Fitting a Minibinder to dUTP Diphosphatase

How do you hold a surface where greasy side chains lie beside exposed backbone? This site on dUTP diphosphatase, from the Terrabacteria group, mixes aromatic and aliphatic patches with polar groups that need hydrogen-bond partners once water is pushed aside. Our binder brings two helices to it, in a chain of 67 residues. All structures and binding effects here are computed predictions, not laboratory measurements.

Target sequence: MRKFEIVQAYKDYDVLAPRRATKHSAGYDLASVEDIVIKPGEIKMIPTGLKALIPDNEVLFIYPRSSLGLKKGLMMSNGVGVVDADYYNNENNEGHIMVPLYNFSKENASVEKGERVAQGVFVGFQKTIDDDPEHKQRLGGFGSSDKKVEKIKL

Starting binder, our first working design: MTPQERADNERAIAGMKNVIEQHRVALRVHEAAYEAEGKAPRYNDVIAELREDIPEEEAYLRELEAL

1. Ala26 in the binder's first helix rests on target Phe61 and Tyr63, while Asp53 in its second hydrogen-bonds to target Ser66. Would Ala26Gly with Asp53Gly tighten or loosen the grip? Loosen it greatly, the prediction says, so we keep the start. No reliable pose emerges; glycines may both remove contacts and destabilize the helices.

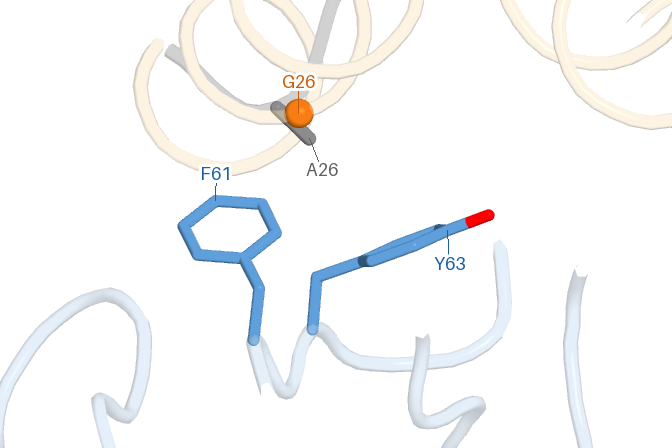
Ala26Gly, with the old side chain gray, the new residue orange, and target Phe61 and Tyr63 blue. In every panel, a dashed line is a polar contact in that particular model; the text follows the consensus of the predictions, so the two can differ.

2. Binder Asp8 touches target Lys106, and Arg42 hydrogen-bonds to the target backbone at Ala26 and Phe122. What do Asp8Gln and Arg42Tyr do to complex formation? It is predicted to be disfavoured, and we drop both. The binder's placement becomes uncertain, and neither substitution can be blamed alone.

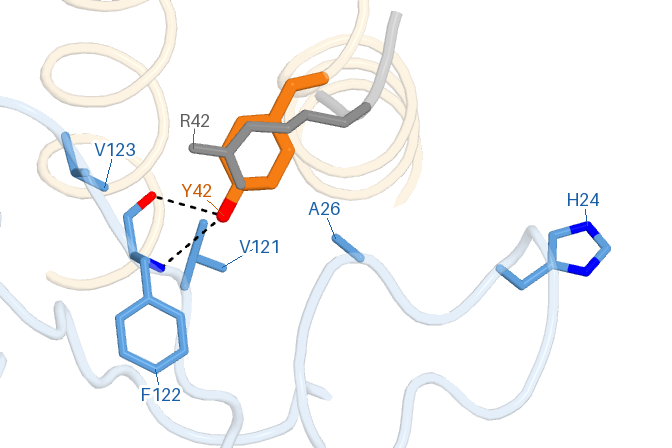
Arg42Tyr near target His24, Ala26 and Phe122.

3. Binder Asp53 bonds to target Ser66, and Tyr60 leans on target Leu70. True or false: with Asp53Leu and Tyr60Ser, the binder binds less well than the working design? True, far less well by prediction, so neither stays. Without a dependable pose, we can only suspect the loss of a polar partner and an aromatic cover.

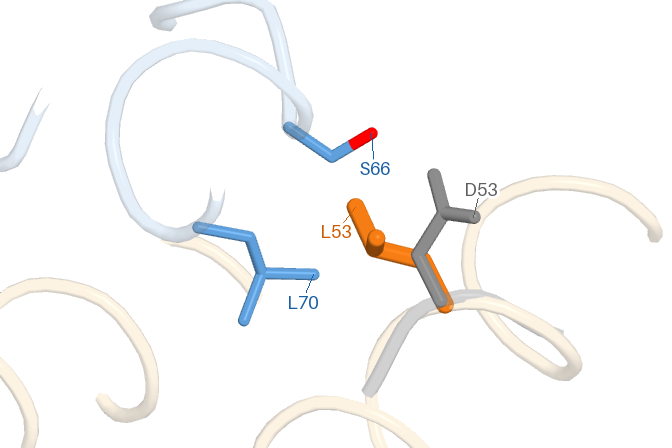
Asp53Leu laid onto the earlier design's pose, with target Ser66 and Leu70.

4. His23, in the binder's first helix, bonds to the backbone of target Pro64 and touches Ser66. Would His23Tyr tighten or loosen the grip? Likely neither: predicted binding is similar, and histidine stays. Tyrosine lies along target Pro64, Arg65 and Ser66 and bonds to the Arg65 and Leu68 backbone, while binder Val19 leaves target Phe104. Gains and losses may cancel.

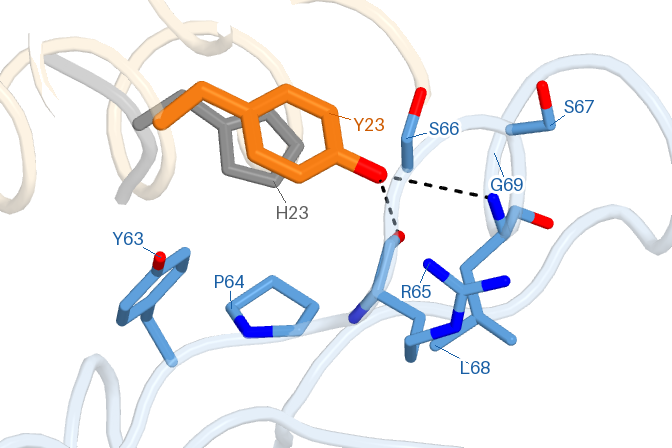
His23Tyr beside the target stretch from Tyr63 to Gly69.

5. Binder His30 sits against target Phe61, Tyr63 and Val121, and binder Glu56 against target Leu70. How does complex formation fare with His30Glu and Glu56Met? It is predicted to suffer, and we discard the pair. The new contacts are uncertain, though a carboxylate in that hydrophobic patch would plausibly be costly.

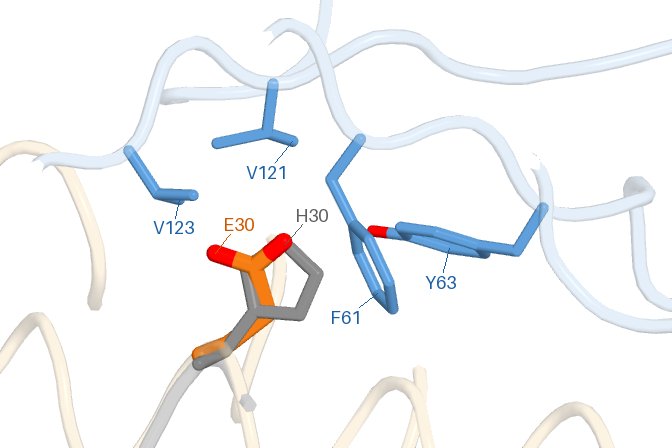
His30Glu among target Phe61, Tyr63, Val121 and Val123.

6. Binder Arg11 bonds to the backbone of target Phe104 and Ser105, and binder Asp45 to target Thr22. True or false: Arg11Ile with Asp45Glu weakens binding? True, as modelled, so the working design stands. No trustworthy pose shows why, but isoleucine's side chain cannot donate hydrogen bonds as arginine's does.

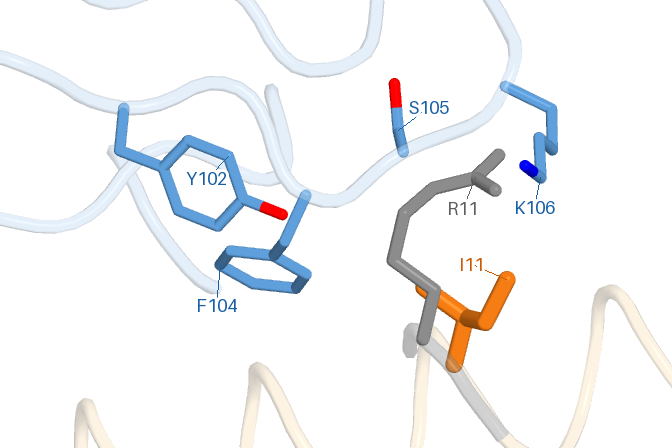
Arg11Ile near target Phe104 and Ser105.

7. Binder Gln22 bonds to the backbone of target Met76 and touches Gly79 and Val80; binder Tyr43 only grazes the target around Ala26 and Val121. Would Gln22Glu with Tyr43Phe tighten or loosen the grip? Tighten it, by prediction, and this becomes the working design. Glu22 keeps those contacts and adds target Pro64, while Phe43 settles on target Ala26. Closer packing at either position could explain the gain.

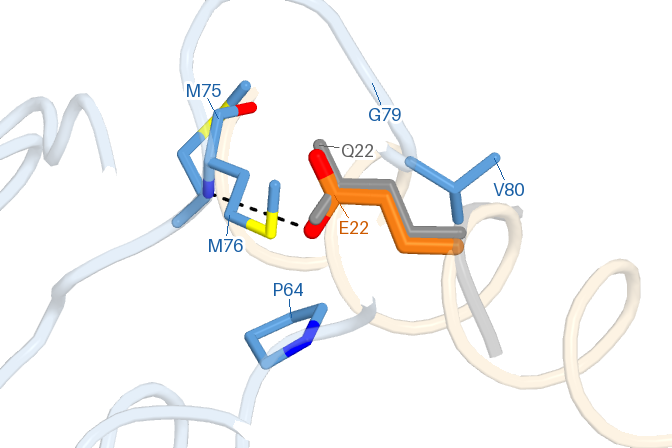
Gln22Glu with target Pro64, Met76, Gly79 and Val80.

8. Binder Asn18 and Glu56 touch target Met75 and Leu70, respectively. What would you expect of complex formation with Asn18Asp and Glu56Leu? It is predicted to be disfavoured, so we keep neither. Asp18 still meets Met75, Leu56 hardly reaches Leu70, and binder Glu22 loses its hydrogen bond. Perhaps the new charge, one turn away, disturbs Glu22.

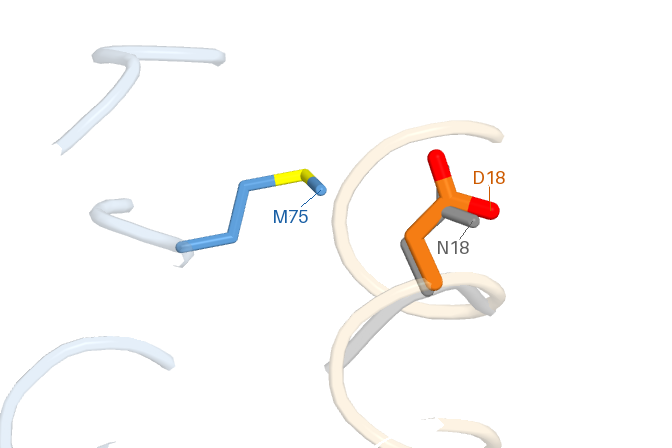
Asn18Asp beside target Met75.

9. Binder Arg11 holds the target backbone at Phe104 and Ser105, and binder Glu57 lies against target Leu70. True or false: Arg11Val with Glu57Arg binds less well than the working design? True, by a wide predicted margin, and both go. With no credible pose, lost hydrogen bonds and the reversed charge both remain suspects.

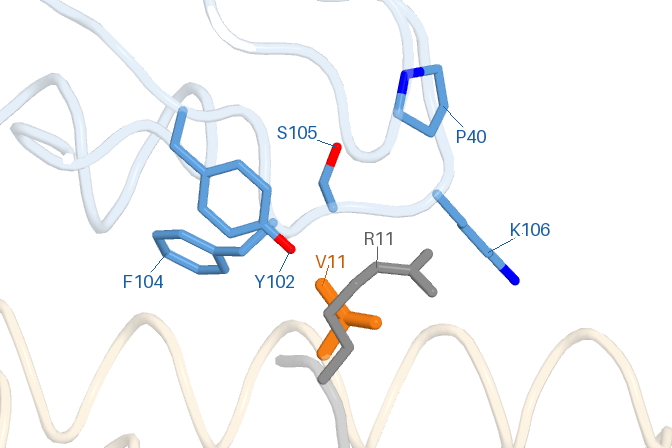
Arg11Val laid onto the earlier design's pose, near target Phe104 and Ser105.

10. Asp45, in the binder's second helix, bonds to target Thr22 and touches His24. Would Asp45Glu alone tighten or loosen the grip? Neither appreciably, as computed, so aspartate stays. Glutamate loses the His24 contact but preserves the Thr22 bond, which may be enough. This points to Arg11Ile as the liability in design 6, although the background differs.

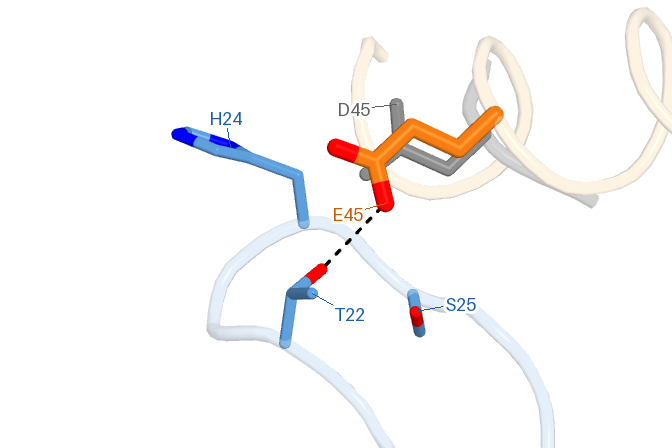
Asp45Glu with target Thr22, His24 and Ser25.

11. Binder Asn9 has no consistent target contact, while His23 meets target Pro64 and Ser66. What do Asn9His and His23Tyr do to complex formation? It is predicted to be favoured, and we carry both forward. Tyr23 bonds to the target backbone at Arg65, Ser67 and Leu68; His9 finds no steady partner. Those bonds may help, but tyrosine alone was neutral earlier, so the credit is unresolved.

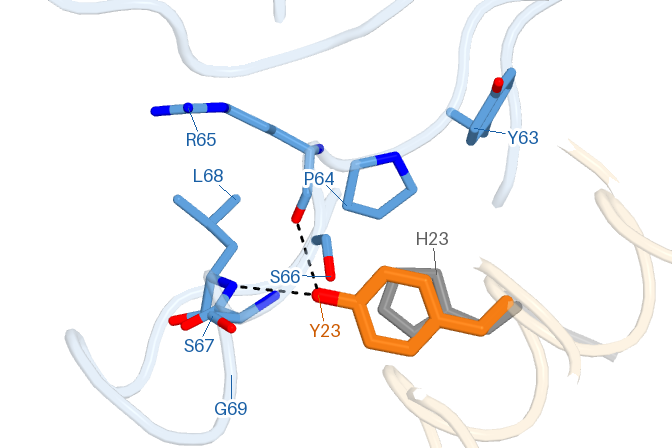
His23Tyr with target Pro64, Arg65, Ser66, Ser67 and Leu68.

12. Binder Tyr23 now both packs against that stretch and bonds to its backbone. True or false: Tyr23Phe weakens binding? True, and the predicted loss is large, so tyrosine stays. Phenylalanine still covers target Pro64, Arg65 and Ser66 but makes no hydrogen bonds there. Since only the hydroxyl is removed, we infer that this backbone needs a polar partner.

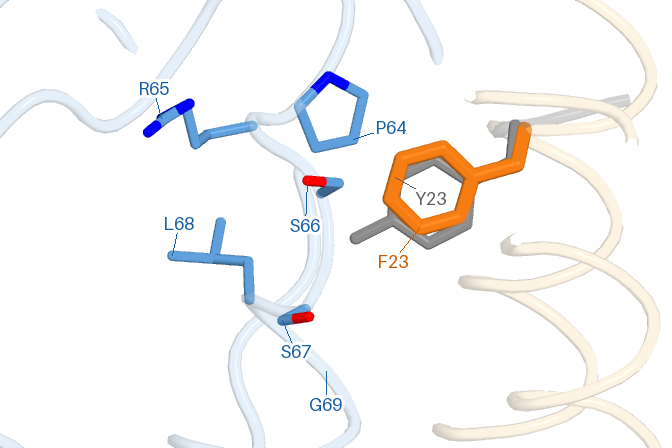
Tyr23Phe beside target Pro64 through Gly69.

13. Binder Asp45 bonds to target Thr22 and His24, and binder Glu57 now bonds to the backbone of target Leu70. Would Asp45Glu with Glu57Leu tighten or loosen the grip? Loosen it sharply, in the prediction, and we reject both. No clear pose results. Asp45Glu was tolerated before, so suspicion falls on leucine, which cannot replace glutamate's hydrogen bonding.

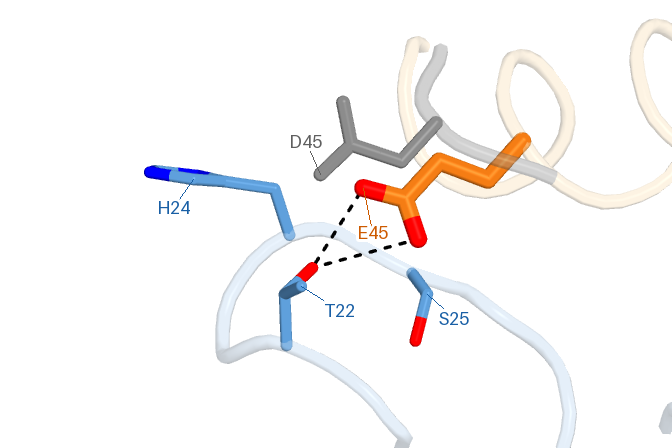
Asp45Glu near target Thr22, His24 and Ser25.

14. Binder Asp8 and Arg11 meet the target loop from Phe104 to Lys106. How does complex formation respond to Asp8Glu with Arg11Asp? It is predicted to be strongly disfavoured, leaving the working design unchanged. The docking is unreliable, but a short, negative aspartate seems a poor replacement for a long donor reaching toward backbone carbonyls.

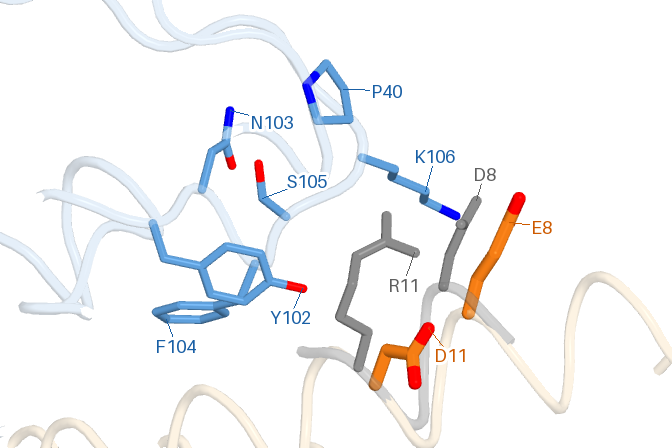
Arg11Asp and Asp8Glu near target Phe104, Ser105 and Lys106.

15. Binder Arg11 bonds to that same loop, and Asn18 rests on target Met75. True or false: Arg11Ile with Asn18Met binds less well than the working design? True, much less well as modelled, so we pass over it. The contacts cannot be read with confidence, though removing arginine is a recurring feature of predicted losses.

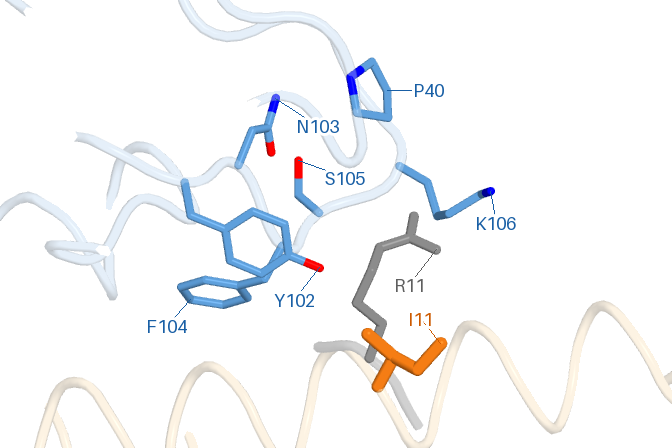
Arg11Ile beside target Pro40 and Tyr102 through Lys106.

16. Binder Arg11 and Tyr23 bond to the target backbone around Phe104 and Arg65, respectively. Would Arg11Ile with Tyr23Phe tighten or loosen the grip? Loosen it greatly, by computation, and neither is kept. Ile11 still touches Phe104, and Phe23 still covers target Pro64 to Ser66, but their hydrogen bonds vanish. Packing seems insufficient, though Tyr23Phe alone could account for the loss.

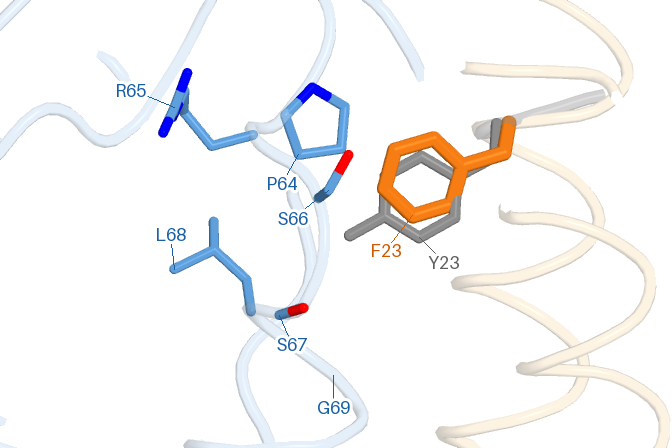
Tyr23Phe with target Pro64, Arg65, Ser66 and Leu68.

17. Binder Ala12 just brushes target Phe104, and binder His30 contacts target Tyr63 and Val121. What do you predict for complex formation with Ala12Tyr and His30Ile? It is computed to be favoured, and both join the working design. Tyr12 lies against target Phe104 and Ser105, and Ile30 against target Phe61 and Tyr63. Either may help by covering hydrophobic surface more fully.

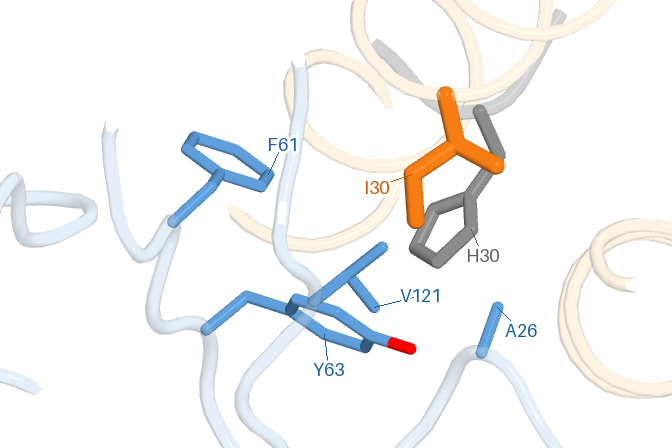
His30Ile among target Ala26, Phe61, Tyr63 and Val121.

18. Binder Tyr23 currently bonds to the backbone of target Arg65 and Leu68. True or false: with Tyr23His, the binder no longer binds as well? False; it is predicted to bind better, and we adopt it. Histidine regains the target Pro64 backbone bond, while binder Val19 and Glu56 return to target Phe104 and Leu70. The smaller polar ring may let neighbours settle, but the two residues tied earlier, so context apparently matters.

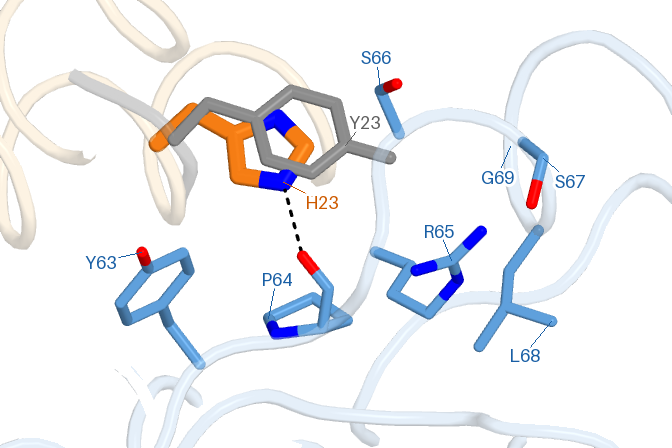
Tyr23His beside target Tyr63 through Gly69.

19. Binder Ile30 rests on target Tyr63, and binder Glu49 scarcely reaches target Gln119. Would Ile30Trp with Glu49Leu tighten or loosen the grip? Loosen it severely, according to the prediction, so we decline both. Tryptophan may be too bulky here, but no convincing pose confirms that or clears the leucine.

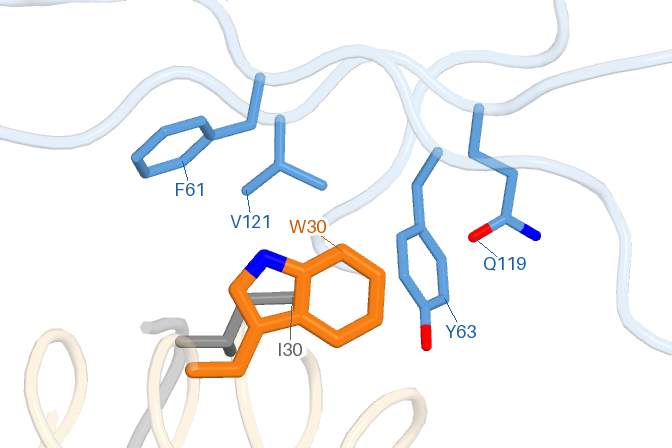
Ile30Trp with target Phe61, Tyr63, Gln119 and Val121.

The best overall is design 18, which has a confidently modelled interface and is predicted to bind far better than the start. It carries Asn9His, Ala12Tyr, Gln22Glu, His30Ile and Tyr43Phe.

Final binder: MTPQERADHERYIAGMKNVIEEHRVALRVIEAAYEAEGKAPRFNDVIAELREDIPEEEAYLRELEAL

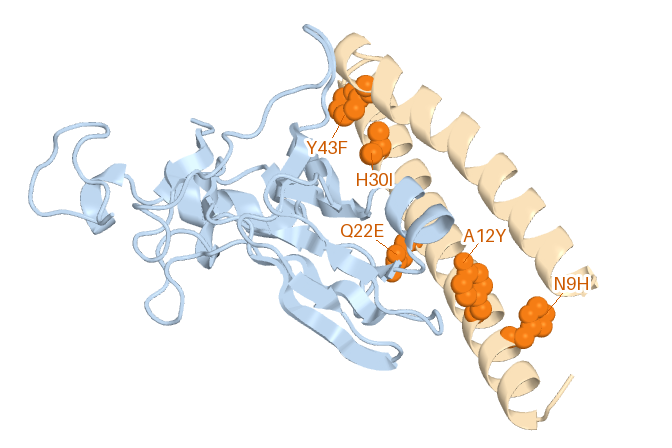
The final complex, with the target pale blue, the binder pale orange, and side chains that differ from the start as orange spheres.

So what does this target want? The predictions favour hydrophobic packing along the binder's first helix: Tyr12, Met16 and Val19 around target Phe104, then compact Ala26, Val29 and Ile30 over target Phe61 and Tyr63. From the second helix, Phe43 covers target Ala26 and Val121, and Tyr60 covers target Leu70.

They also favour polar partners for the target's backbone, supplied by binder Arg11, Glu22, His23 and Arg42. Position 23 gives the cleanest evidence, accepting histidine or tyrosine but not phenylalanine. Either acidic residue serves at binder position 45 opposite target Thr22, while binder Asp53 and Glu57 are best retained opposite target Ser66 and Leu70.

The predictions discourage trading these polar groups for purely greasy ones, putting glycine in the contact helices, or placing a negative charge or a very large ring at position 30. Most of those cautions come from paired substitutions, so treat them as inferences.